The target is the XisI protein from Chloroflexota: MDRIDDYVEVVRHAVADYANATTFQASTFFSQDDEHDIYSVIVVPDLPRPFPARVVVMARIVGENIVIDEDTTDRPLYEALLRRGIPREKIILAYAGEQPPASN

The starting binder is a 116-residue nanobody: EVQLVESGGGLVQAGGSLGLSCSASGLTFSSYALGWYRQAPGKQREFVARITSGGSIVYADTVKGRFTISRDNAKNTVYLQMNSLKPEDTAVYYCSSIPEIGEQYWGQGTLVTVSS

The site centers on a target loop running from T72 to P76, which the starting nanobody grips with its CDR2 and CDR3 loops. On one side, CDR3 reaches the target's T23 and the strand residues V43, R54 and V56. On the other, CDR2 and the framework meet the target's E79, Y95, A96 and E98. Numbering is sequential along each chain, not an antibody scheme.

All structures and effects here are predictions from a structural model, plausible but untested by experiment. Each variant is made from the best design so far, the incumbent, and compared with it.

## Variant 1: E100Q/I101R

What happens when CDR3 loses a negative charge and gains a positive one next door?

Result: E100Q/I101R is predicted to weaken binding greatly. The binder's E100 lies against target V56 and T73 and makes backbone hydrogen bonds with R54 and T72, whereas Q100 only rests on target D74. Binder R101 keeps the isoleucine's contact with target T23, trades V43 for A21 and bonds to the backbone of Y18, but it also comes close to target R75. Repulsion between these arginines may contribute, as may the loss of binder R50's hold on target T72 and T73. The two mutations cannot be judged separately.

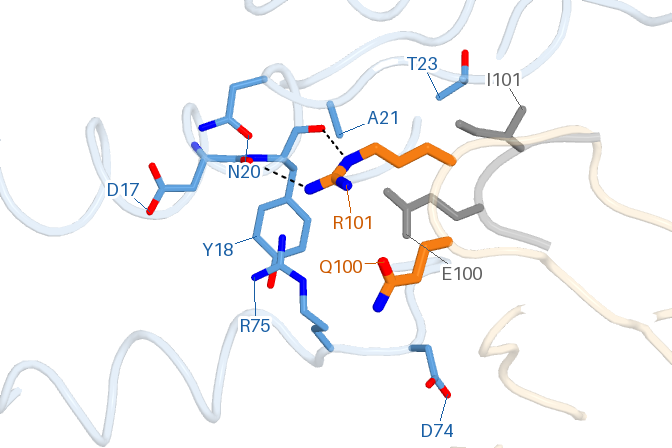
E100Q/I101R, with old side chains in gray, new ones in orange and target residues, including Y18, T23, D74 and R75, in blue. Here and below, any dashes link polar atoms that lie close in one sampled model; only those that persist from model to model count as bonds in the text.

## Variant 2: T52A

How does the design respond when a CDR2 threonine is trimmed to alanine?

Result: Predicted affinity is much lower with T52A. The binder's T52 nestles against D74 and P76 in the target's central loop, and with alanine the model cannot place the nanobody reliably. Alanine may be too small to fill that space.

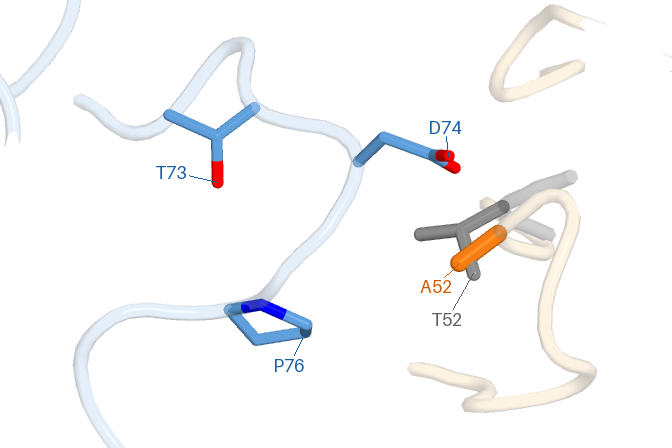
T52A beside target T73, D74 and P76.

## Variant 3: R50Y

What does tyrosine do in place of the arginine in CDR2?

Result: R50Y is computed to be highly unfavorable. Binder R50 leans on target T72 and hydrogen-bonds to the backbone of T72 and T73. The variant has no dependable structure to inspect, but a broad, rigid ring plausibly fits poorly where a flexible arginine lies.

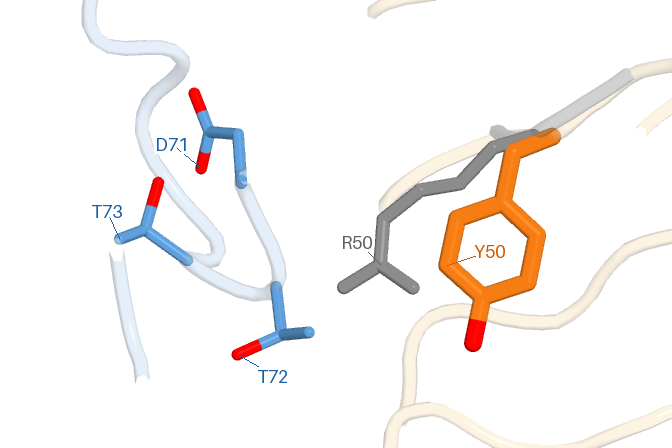
R50Y laid onto the earlier design's pose, with target D71, T72 and T73.

## Variant 4: T52S/V58L

What comes of two conservative CDR2 mutations, one removing a carbon and one adding it?

Result: The T52S/V58L variant is expected to be a far weaker binder. In the incumbent, T52 touches target D74 and P76, and V58 touches target Y95. After the swap, the binding mode is uncertain. Serine, like alanine, lacks threonine's branch, which suggests that shape matters here, though the leucine could equally be responsible.

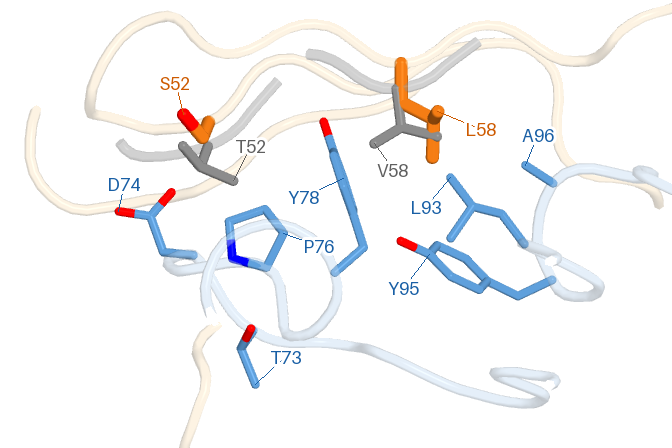
T52S/V58L with target residues including D74, P76, Y78 and Y95.

## Variant 5: E100R/E103D

Suppose one CDR3 glutamate reverses its charge and the other is shortened: what follows?

Result: The predicted effect of E100R/E103D is strongly negative. Binder E100 sits among target R54, V56, T72 and T73, while E103 only grazes target P50 and F51. No convincing complex emerges for the variant. An arginine near target R54 might be repelled, but this pair does not isolate that effect.

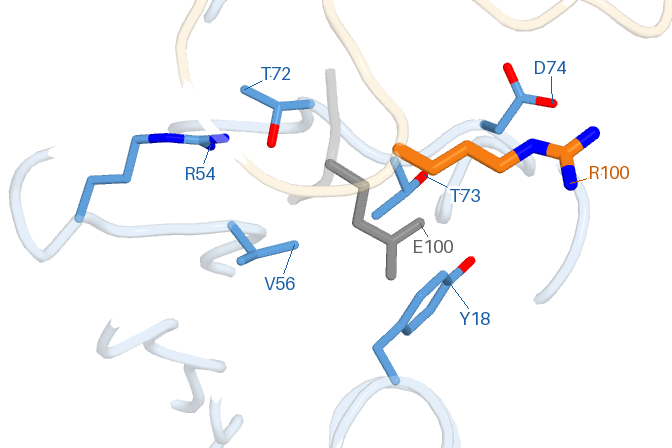
E100R superimposed on the earlier design's pose, near target R54, V56, T72 and T73.

## Variant 6: S56Y/I101Q

How does an aromatic ring in CDR2 combine with an amide in CDR3?

Result: S56Y/I101Q is predicted to weaken binding sharply. Binder S56 touches target P76 and hydrogen-bonds to E79, and binder I101 covers target T23 and V43. The model cannot say where the replacements sit. Crowding at position 56 and lost nonpolar contact at 101 are both possible causes.

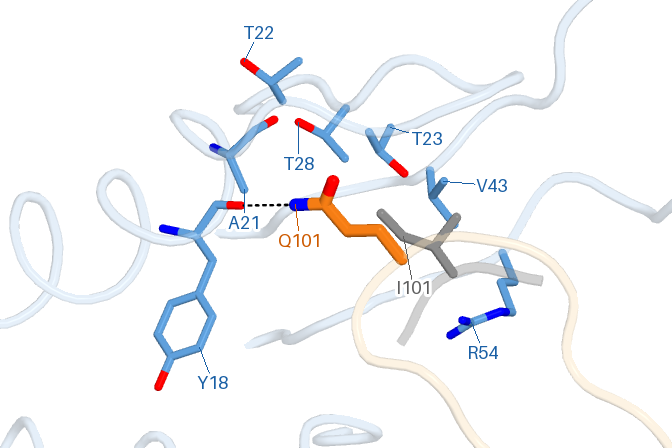
I101Q among target residues including A21, T23, V43 and R54.

## Variant 7: S53N

What if a CDR2 serine becomes a somewhat larger polar residue?

Result: With S53N, predicted affinity is far lower. Binder S53 hydrogen-bonds to target D74 through both its backbone and its hydroxyl. Asparagine can donate hydrogen bonds too, yet the variant finds no well-defined position on the target. The arrangement around D74 probably depends on serine's short reach.

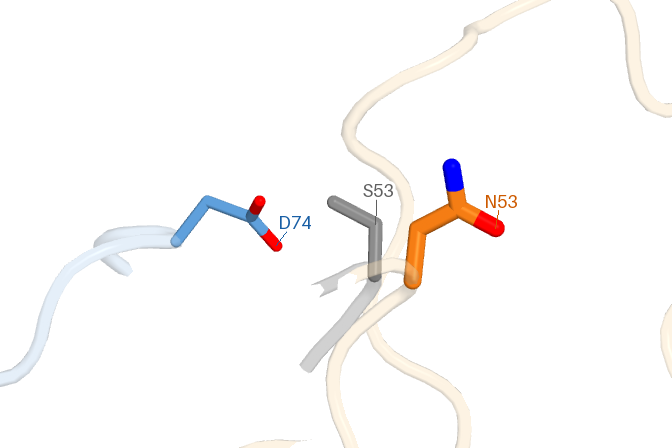
S53N overlaid on the earlier design's pose, next to target D74.

## Variant 8: E100H

How does histidine fare at position 100 of CDR3?

Result: E100H is computed to be very unfavorable. The glutamate's contacts with target R54, V56, T72 and T73 give way to an unresolved interface. Because this mutation comes alone, it shows that the position is sensitive in the starting design. Glutamine, arginine and histidine all remove a negative charge near target R54, which may be the common thread.

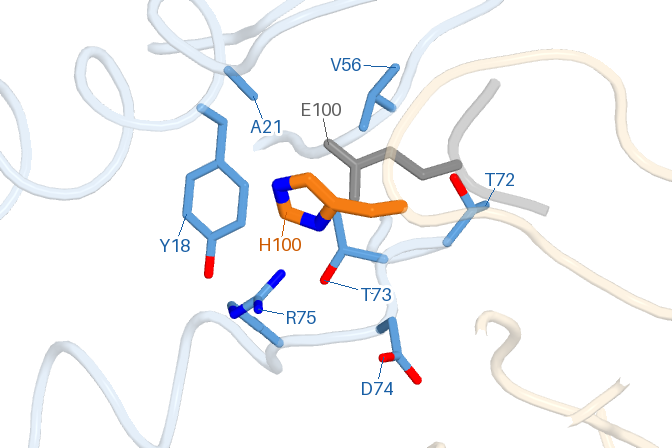
E100H with target residues including V56, T72, T73 and R75.

## Variant 9: I98D

What is the effect of an acid early in CDR3?

Result: The I98D variant is expected to be a much weaker binder. Binder I98 rests on target T72, and with aspartate there is no trustworthy placement. Burying a charge is costly, perhaps especially so near target D74. The starting design remains the incumbent.

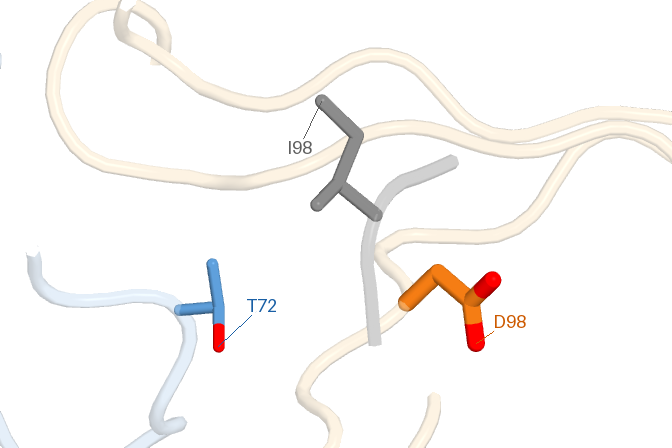
I98D beside target T72.

## Variant 10: P99N/E103I

What happens when CDR3 exchanges its proline for asparagine and a glutamate for isoleucine?

Result: P99N/E103I is predicted to strengthen binding, and it becomes the incumbent. Where binder E103 only brushes the target, I103 packs against the ring of target F51, a natural partner for a nonpolar side chain. Binder N99 has no stable contact and gives up the proline's backbone bond to target R54.

The nanobody also shifts. Its A33 now touches and hydrogen-bonds to target D74, and its F47 reaches target Y95, while its R50 lets go of target T72 and T73. The gain could come from the new packing, a freer loop or both.

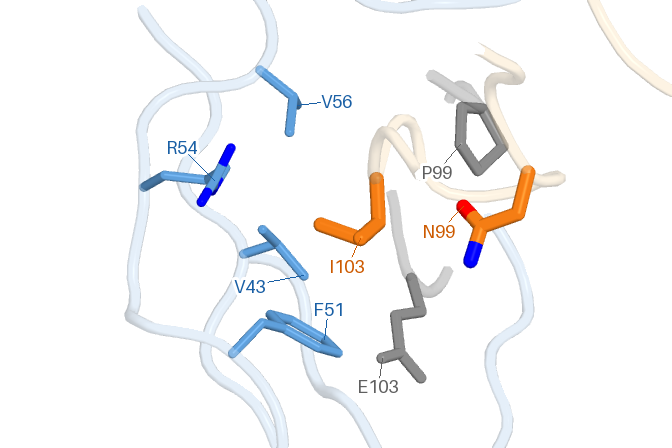
P99N/E103I with the old binder laid onto the new pose, near target V43, F51, R54 and V56.

## Variant 11: I98T

How does threonine compare with isoleucine at position 98 of CDR3?

Result: Predicted affinity is higher, so I98T joins the incumbent. Binder T98 keeps the isoleucine's packing against target T72 and T73 and adds a hydrogen bond to the backbone of T72. It is branched like isoleucine and polar without being charged, which may be why it fares differently from aspartate, although that mutation was made in the starting design.

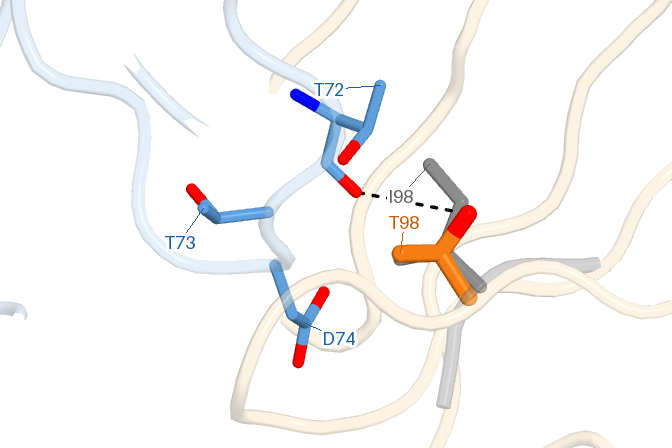
I98T against target T72, T73 and D74.

## Variant 12: Y32F

What does removing a tyrosine hydroxyl in CDR1 do?

Result: The predicted effect of Y32F is about neutral, and the incumbent stays. Either ring makes only glancing contact with target D74, so the hydroxyl seems to contribute little.

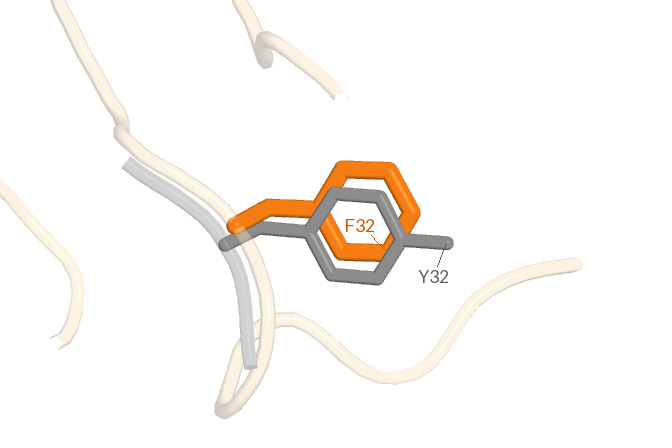
Y32F, with no target residue close enough to be drawn.

## Variant 13: R50H

What if histidine replaces the CDR2 arginine?

Result: R50H leaves predicted affinity essentially unchanged and is not kept. In the current incumbent, R50 touches target T72 and bonds to the backbone of D71. Histidine retains only the T72 contact.

CDR3 adjusts as well. Its G102 switches a backbone bond from target T72 to R54, and its I101 and Q104 pick up target A26 and R54, while its T98 and I103 lose target T73 and V43. These changes may roughly cancel. The contrast with R50Y could reflect the smaller ring or the shifted pose.

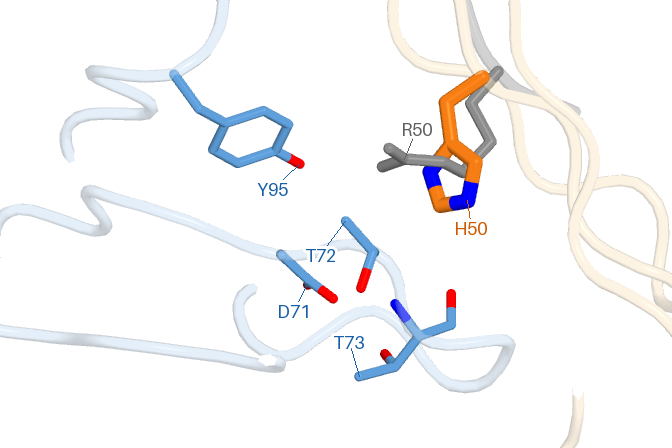
R50H with target D71, T72, T73 and Y95.

## Variant 14: G102Q

What follows from giving the CDR3 glycine a side chain?

Result: G102Q is computed to be unfavorable and is dropped. The backbone of binder G102 bonds to target T72, whereas Q102 bonds to target R54 and lies against V43 and V56. Its neighbors lose ground: binder T98, I103 and Q104 part from target T73, V43 and T72, respectively. The glutamine appears to make its contacts at the expense of the rest of the loop.

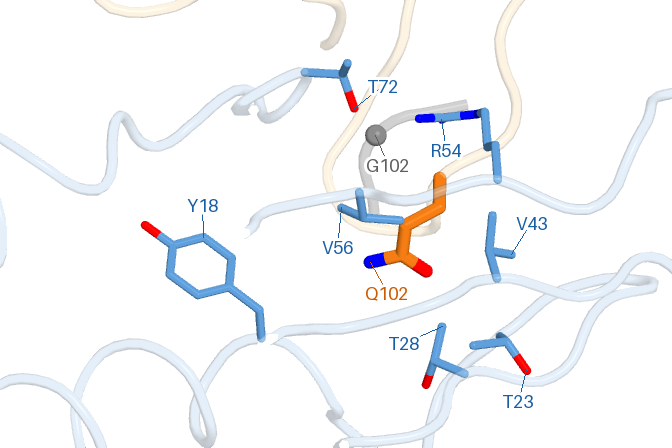
G102Q among target residues including V43, R54, V56 and T72.

## Variant 15: V58W

How does the design take to tryptophan in place of a CDR2 valine?

Result: V58W is predicted to weaken binding severely, so valine stays. In the incumbent, V58 sits on target Y78 and L93. Tryptophan keeps Y78 and reaches P76 and Y95 but loses L93. Farther off, binder T98 and I103 lose target T73 and V43, hinting that the bulky ring disturbs how the whole nanobody sits.

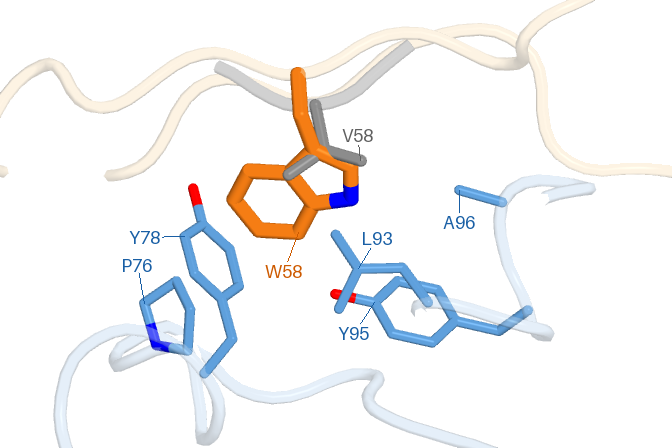
V58W near target P76, Y78, L93 and Y95.

## Variant 16: A33G

What happens when a CDR1 alanine loses its methyl group?

Result: The predicted effect of A33G is positive, making this variant the incumbent. Binder G33 gives up alanine's packing on target D74 but keeps the backbone hydrogen bond to it. Binder T98 now touches D74, and binder N99 forms a backbone-to-backbone bond with it. Removing the methyl probably lets CDR3 settle closer around the target loop.

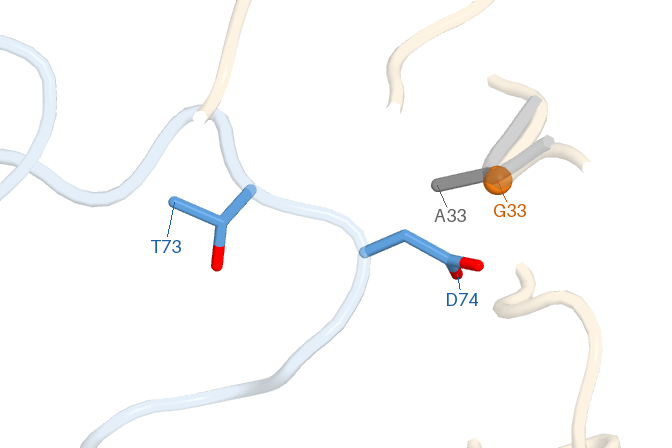
A33G beside target T73 and D74.

## What this target wants

The best design overall carries A33G/I98T/P99N/E103I and is expected to be a far stronger binder than the start, with a confidently modelled interface.

Its sequence is: EVQLVESGGGLVQAGGSLGLSCSASGLTFSSYGLGWYRQAPGKQREFVARITSGGSIVYADTVKGRFTISRDNAKNTVYLQMNSLKPEDTAVYYCSSTNEIGIQYWGQGTLVTVSS

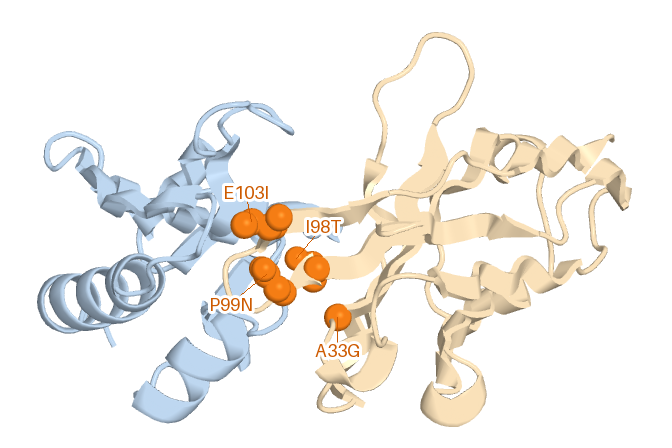
The whole final complex, with the target in pale blue, the binder in pale orange and side chains that differ from the start as orange spheres.

The predictions favor a close fit of small residues around the target's T72 to P76 loop. Target D74 is the hub, met by the binder's G33, S53, T98 and the backbone of N99. The binder's T52 supplies a branched side chain for target P76, while T98 and G102 hydrogen-bond to target T72.

On the flanks, the favored design is largely nonpolar. Binder I101 covers target A21 and T23, I103 covers V43 and F51, a compact V58 covers Y78 and L93, and F47 covers Y95 and A96. Polar links complete the rim: binder S56 to target E79, D61 to the backbone of A96, and K64 in a salt bridge with E98. The framework contacts are never varied, and binder positions 56, 99, 101 and 103 change only in pairs, so their individual needs are less certain.

The predictions disfavor added bulk at binder positions 53, 58 and 102, a smaller residue at 52, aspartate at 98 and tyrosine at 50, although histidine is tolerated there in the later pose. They also favor keeping the binder's E100, which is sensitive in the starting design even though it is not among the final contacts. Above all, they caution against large side chains that gain contacts of their own while costing other binder residues theirs.